The starting design was a nanobody modelled against a bacterial short chain dehydrogenase, with all three CDRs and part of its framework touching the target.

Target sequence: MKLKDKVAVITGSSKGIGAGIAKEYAKEGAKVVVNYASSKESADRVVAEITRNGGTAIAVQADISKIADIKRLFEEVNKAYGKLDILVNNASVWRYEMLAD

Starting nanobody: QVQLVESGGGVVQAGGSLRLSCAASGSIDNILIMAWYRQAPGNVRRLVAAIIIFSSNTNYEDSVRGRFTISRDNAENTVSLQMNSLKPEDTAIYYCNVIELRGGLIRPADSWGQGTQVTVSS

Backbone model:
């Protein structure tokens, strides 16, 4: 598993491309945070699919256009997983992880 | 936009220490993460250490964990990298950058500073 024990936040991952990334990262061993702004039911379905397949995920509500929500999101990730290695957003991928290439 | 100025580099013997500083200015209210990168000759720029401003959670590239410490000064928009037990393989240009909320999106700053050279002799 290429991402074993890595902690990843994927913004806007209750549906669409973000949900696909969340599921693939969990399949590769990552502990995943599924972020949603308003669609809790959709986020819960993504988490359920991940956990049904043996992965680890939680859903966290945050409107990422608001700085206070992002602060709370980062605090929730720290509470759940103790670190953050990978941040994926709809516009770009940014990673803490220090992989070669 | 955010402007970044690195300082504190120099020439040091193996086993020595340096403290780098990064000053952020301009549109700084929405900085989420501040980070140090380094680029050795002939290589790509790679992440060395990062700190999440609001939670103070830190992360480090494995080869520097335990030797380097990233920290921030809340009264100044400054992040430091304390580098102890330096090795020749730490020789590189060190850059800082930030991840910010801009235009409703989480993204890195558009431009880099000049960087600061660290040279570790054996």

Both chains are numbered sequentially, not by an antibody scheme. Every structure and every verdict on binding here came from computation, and none from experiment.

Binder L32, F54, L101 and I106 covered the target's stretch from I64 to K71, while binder I52 met target F74 and L84. Binder I33, L47, A50 and I99 lay against the target loop carrying W94, Y96 and M98. Hydrogen bonds ran from binder N57 to target N78 and the G82 backbone, from binder N59 to target D85 and the L84 backbone, and from the binder's I106 backbone to target N89.

Each candidate carried substitutions in the binder and was compared with the parent sequence, the best design up to that point.

## Candidate 1

I99L/L101F weakened the modelled interaction. In CDR3, position 99 traded target W94 for Y96, while F101 kept leucine's contacts with target S65, K66, I67 and I70. The binder shifted, bringing its N30 onto target I67 and taking its I33 and A50 off target Y96. The altered side-chain shapes may have fitted less well.

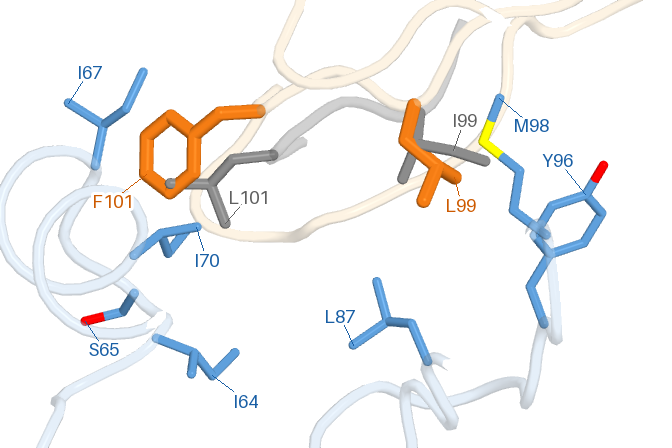
I99L/L101F near target I67, I70 and Y96, with old side chains gray, new ones orange and target residues blue. Dashes in these pictures mark polar contacts in a single prediction; a bond that most other predictions lack is treated as absent in the text.

## Candidate 2

L32I/A109S left predicted binding about the same. In CDR1, I32 retained target I67 and I70 and also reached F74, and binder I106 gained packing against target N89. Position 109 in CDR3 had no lasting contact either way. The extra contacts brought no clear benefit, so the parent stayed.

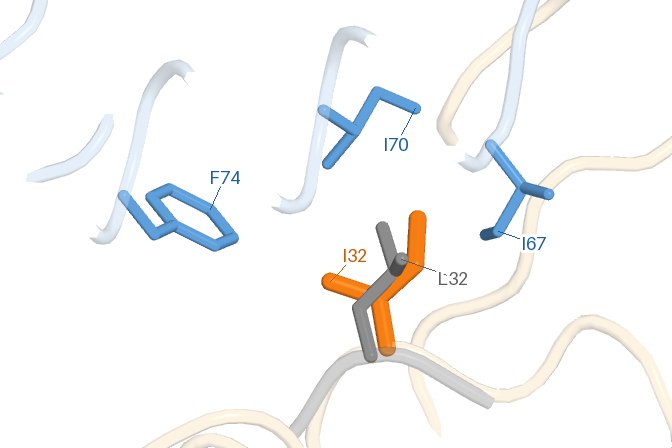
L32I beside target I67, I70 and F74.

## Candidate 3

N59P/L105V came out far behind in the prediction, with no reliable pose. Binder N59 in CDR2 had hydrogen-bonded to target L84 and D85, and L105 in CDR3 had touched target A91. Proline cannot donate hydrogen bonds and constrains the backbone, making it a plausible cause, though valine may have contributed.

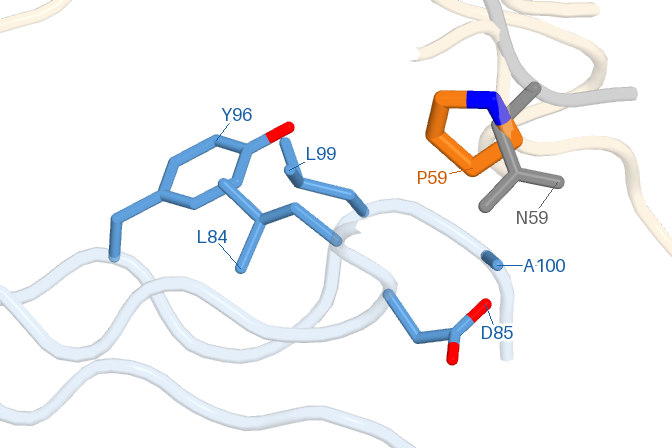
N59P near target L84, D85 and Y96.

## Candidate 4

With I99T/P108A, computed binding went down. Binder I99 had rested on target W94, which the smaller, more polar threonine only grazed. Position 108 in CDR3 had no steady contact before or after. Poorer coverage of the tryptophan is a likely explanation, although removing proline could also have loosened the loop.

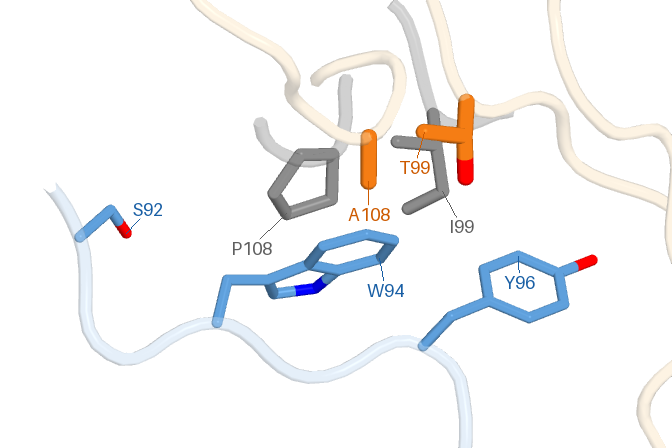
I99T/P108A near target S92, W94 and Y96.

## Candidate 5

S55T/G103R was predicted to bind more tightly and became the parent sequence. In CDR2, S55 had made no stable contact, whereas T55 lay against target F74, E75 and N78. Threonine's added methyl plausibly suited this partly aromatic, partly polar patch. Position 103 in CDR3 stayed off the target, though an indirect effect was possible. Binder A50 moved from target Y96 to M98, and binder I99 picked up Y96.

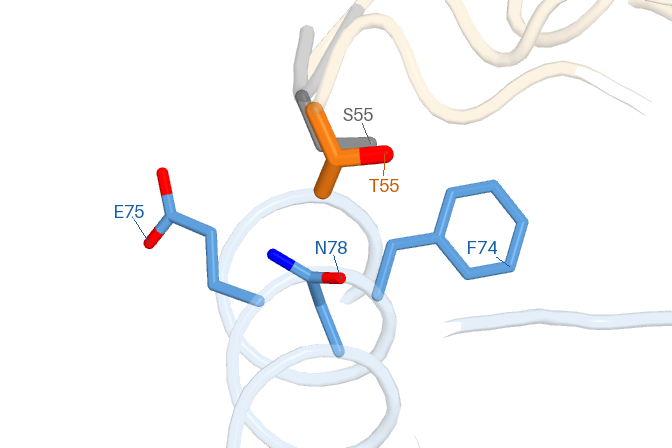
S55T beside target F74, E75 and N78.

## Candidate 6

T55S/S56G made the modelled interaction much weaker. Serine at 55 gave up target F74, E75 and N78, and the pose moved, separating binder A50 from target M98 and binder I99 from target Y96. Position 56 had no steady contact in either form, but glycine may have made CDR2 floppier.

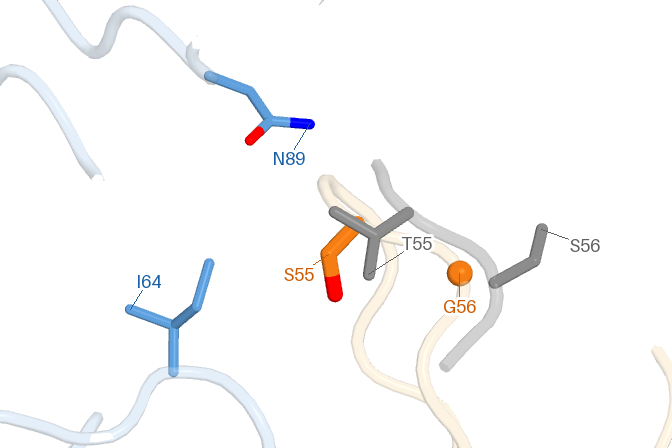
T55S/S56G with target I64 and N89, the old binder overlaid on the new pose.

## Candidate 7

N30L/I33L was computed to be strongly unfavorable, and no convincing placement emerged. In the parent, these CDR1 residues touched separate patches, N30 at target I67 and I33 at target M98. Leucine should suit such greasy partners, so the contacts alone did not explain the loss.

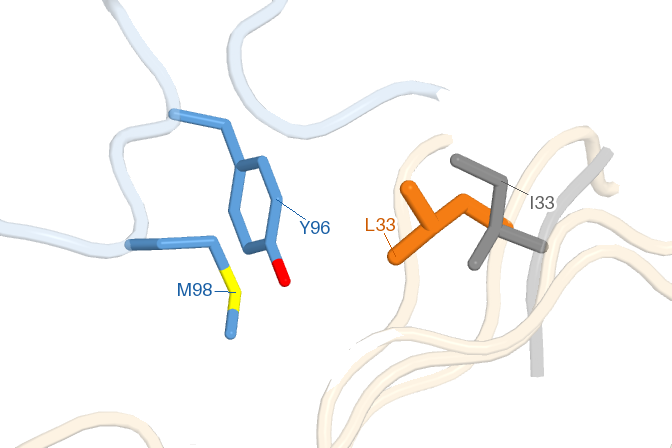
I33L near target Y96 and M98.

## Candidate 8

Computed binding fell sharply with L32Y/A50P, which had no dependable pose. Binder L32 had sat against target I67 and I70, and A50 against target M98. Tyrosine may have been too bulky, or proline may have distorted the start of CDR2.

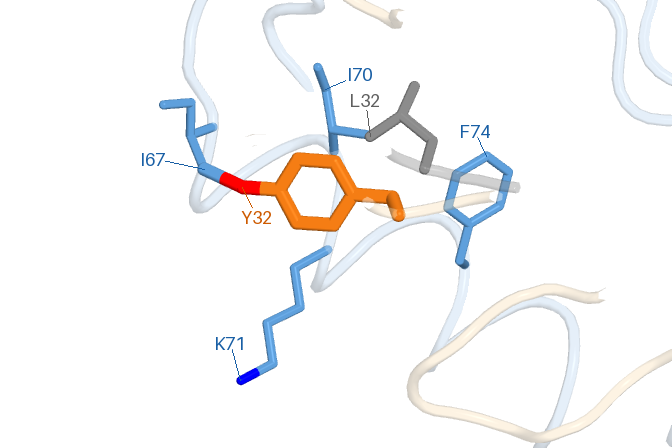
L32Y near target I67, I70, K71 and F74.

## Candidate 9

L32Y/P108A also finished far behind in the prediction, again without a credible pose. Binder P108 had no steady contact to lose, and P108A had still allowed docking in candidate 4. Suspicion therefore fell on tyrosine crowding target I67 and I70, although it was never tested alone.

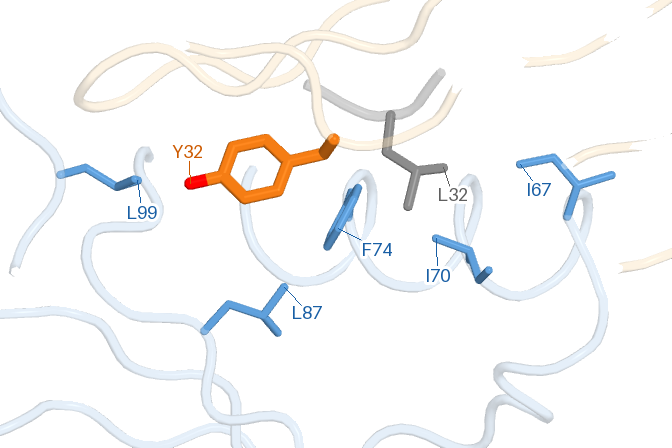
L32Y with target I67, I70, F74 and L87.

## Candidate 10

S56D/L105A strengthened the modelled interaction and was carried forward. Position 56 in CDR2 still made no regular contact, and shortening 105 removed its packing on target S92. Binder A50 also left target M98, and binder N59 lost its hydrogen bond to target D85. The contacts did not account for the gain.

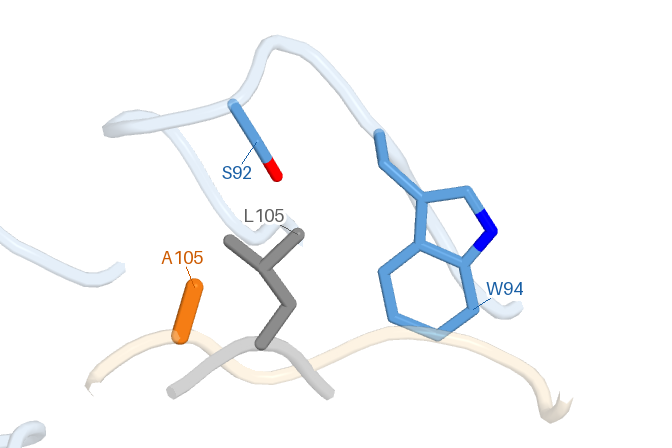
L105A near target S92 and W94.

## Candidate 11

N57S/L101F was predicted to bind far more weakly and could not be placed with confidence. Binder N57 had hydrogen-bonded to target N78, which the shorter serine might not reach. Binder L101 had fitted against target S65, K66, I67 and I70. Its replacement by phenylalanine had also accompanied the loss in candidate 1, so both substitutions were suspect.

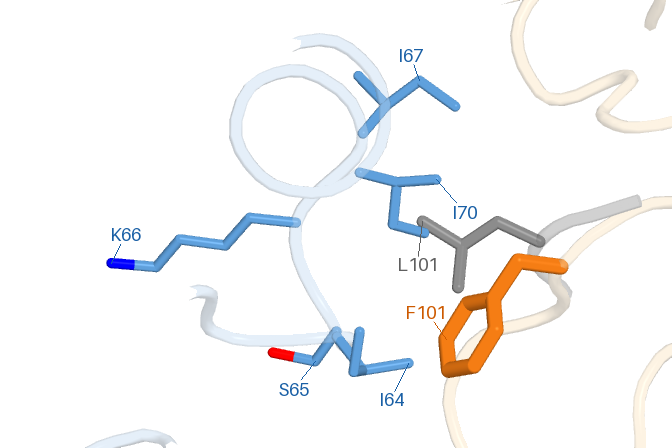
L101F near target S65, K66, I67 and I70, the variant overlaid on the earlier design's pose.

## Candidate 12

T55S/R103G sent computed binding steeply down. This reversal of candidate 5 removed position 55's contacts with target F74, E75 and N78, although binder I33 gained F74. Position 103 touched nothing consistently either way. Since candidate 6 had suffered with R103 intact, threonine looked like the more important residue.

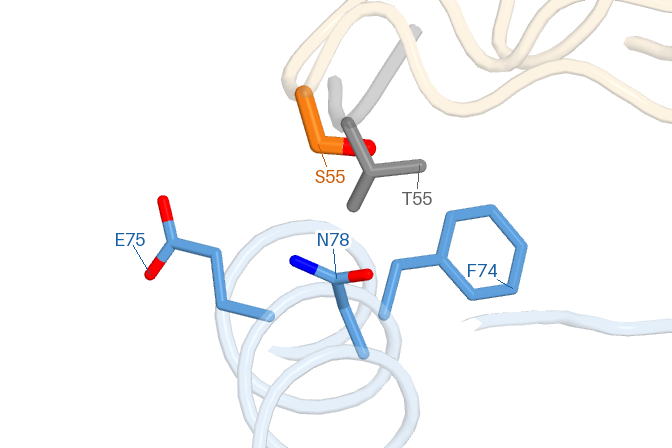
T55S beside target F74, E75 and N78.

## Candidate 13

For L101M/P108S, the modelled interaction was much weaker and the pose uncertain. Binder L101 had covered target S65, K66, I67 and I70, and in this parent P108 rested on target W94. Flexible methionine may have filled leucine's place poorly, while serine offered the tryptophan less nonpolar surface than proline's ring.

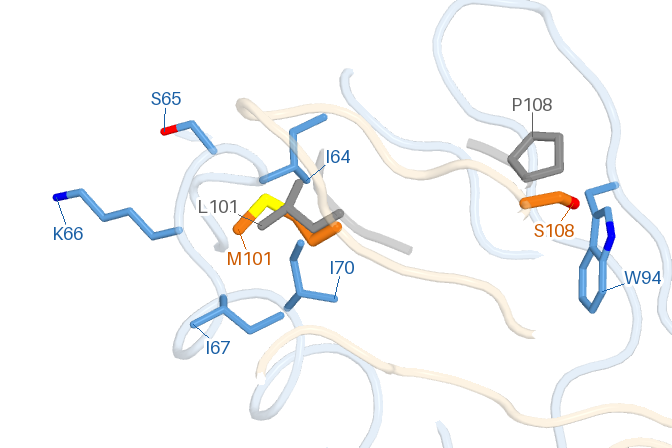
L101M/P108S near target I67, I70 and W94.

## Candidate 14

L32I/A109S came out ahead in the prediction and became the parent sequence. As in candidate 2, I32 added target F74 to I67 and I70, while S109 stayed clear. The same pair had been neutral earlier, so its value apparently depended on the intervening substitutions, perhaps because binder T55 now also met target F74.

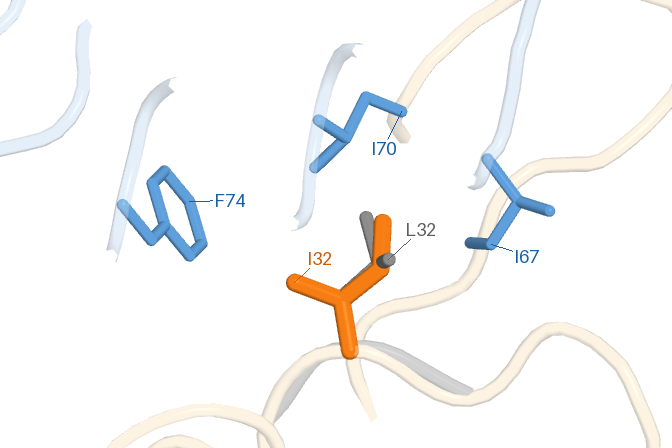
L32I against target I67, I70 and F74.

## Candidate 15

F54L/P108R was computed to be highly unfavorable. In CDR2, L54 kept phenylalanine's contacts with target I67 and K71 and added I70 and F74. However, R108 lost target W94, and binder T55 lost target E75 and N78. The broader contact at 54 apparently could not offset those losses.

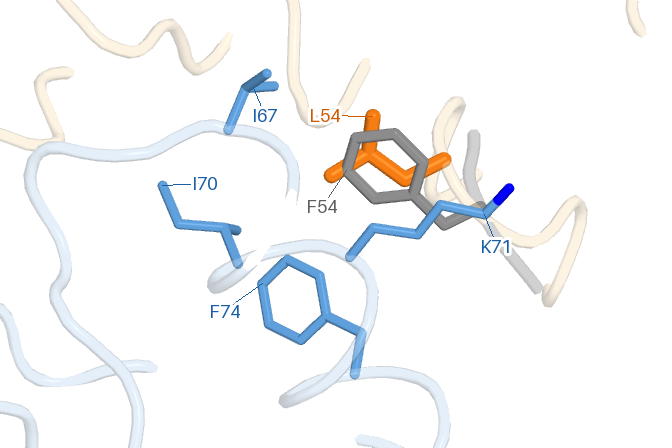
F54L among target I67, I70, K71 and F74.

## Candidate 16

Predicted binding dropped heavily with F54R/A105V, leaving no trustworthy pose. Binder F54 had lain against target I67 and K71, where arginine would bring positive charge beside a lysine and a hydrophobic side chain. Binder A105 had only brushed target N89. Valine there had also featured in candidate 3, so blame could not rest on arginine alone.

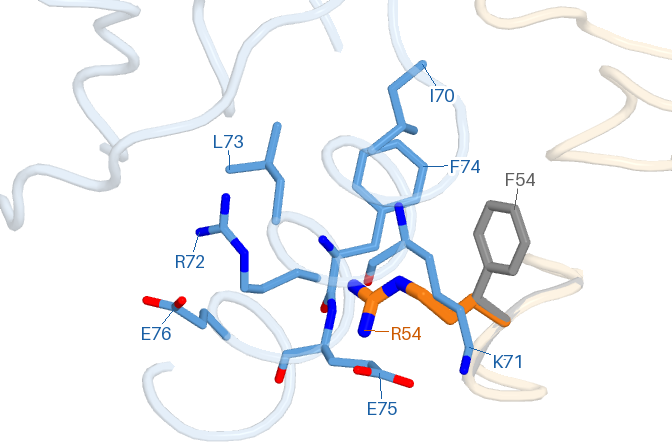
F54R near target I70, K71, F74 and E75, the variant overlaid on the earlier design's pose.

## What the predictions favor

The best design was candidate 14, carrying L32I/S55T/S56D/G103R/L105A/A109S. It was predicted to bind far more tightly than the starting nanobody, with moderate confidence in the modelled interface.

Final nanobody: QVQLVESGGGVVQAGGSLRLSCAASGSIDNIIIMAWYRQAPGNVRRLVAAIIIFTDNTNYEDSVRGRFTISRDNAENTVSLQMNSLKPEDTAIYYCNVIELRRGAIRPSDSWGQGTQVTVSS

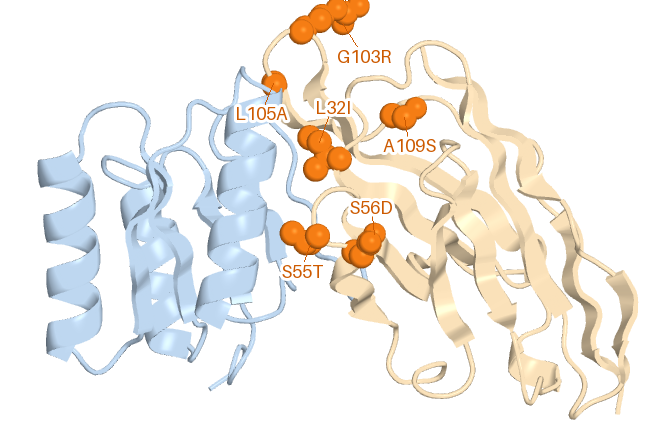
The final complex, with the target pale blue, the binder pale orange and side chains that differ from the start as orange spheres.

The predictions favored hydrophobic coverage of two target regions. Around target I67, I70, K71 and F74, the binder used branched aliphatic residues at 32, 52, 101 and 106, with phenylalanine at 54. The target's W94, Y96 and M98 loop was met by binder I33, L47, I99 and P108.

Binder position 55 was best served by threonine, spanning target F74, E75 and N78. Asparagines at binder 57 and 59 hydrogen-bonded to target N78 and D85, the latter bond being present again in the final model, and the binder's I106 backbone bonded to target N89. Binder D56, R103, A105 and S109 came with gains but had no clear interface role.

Since substitutions came in pairs, the cautions are inferences. The predictions argued against aromatics at binder 32 or 101, serine at 55, proline at 50 or 59, valine at 105, and replacing F54, I99, P108 or the hydrogen-bonding asparagines.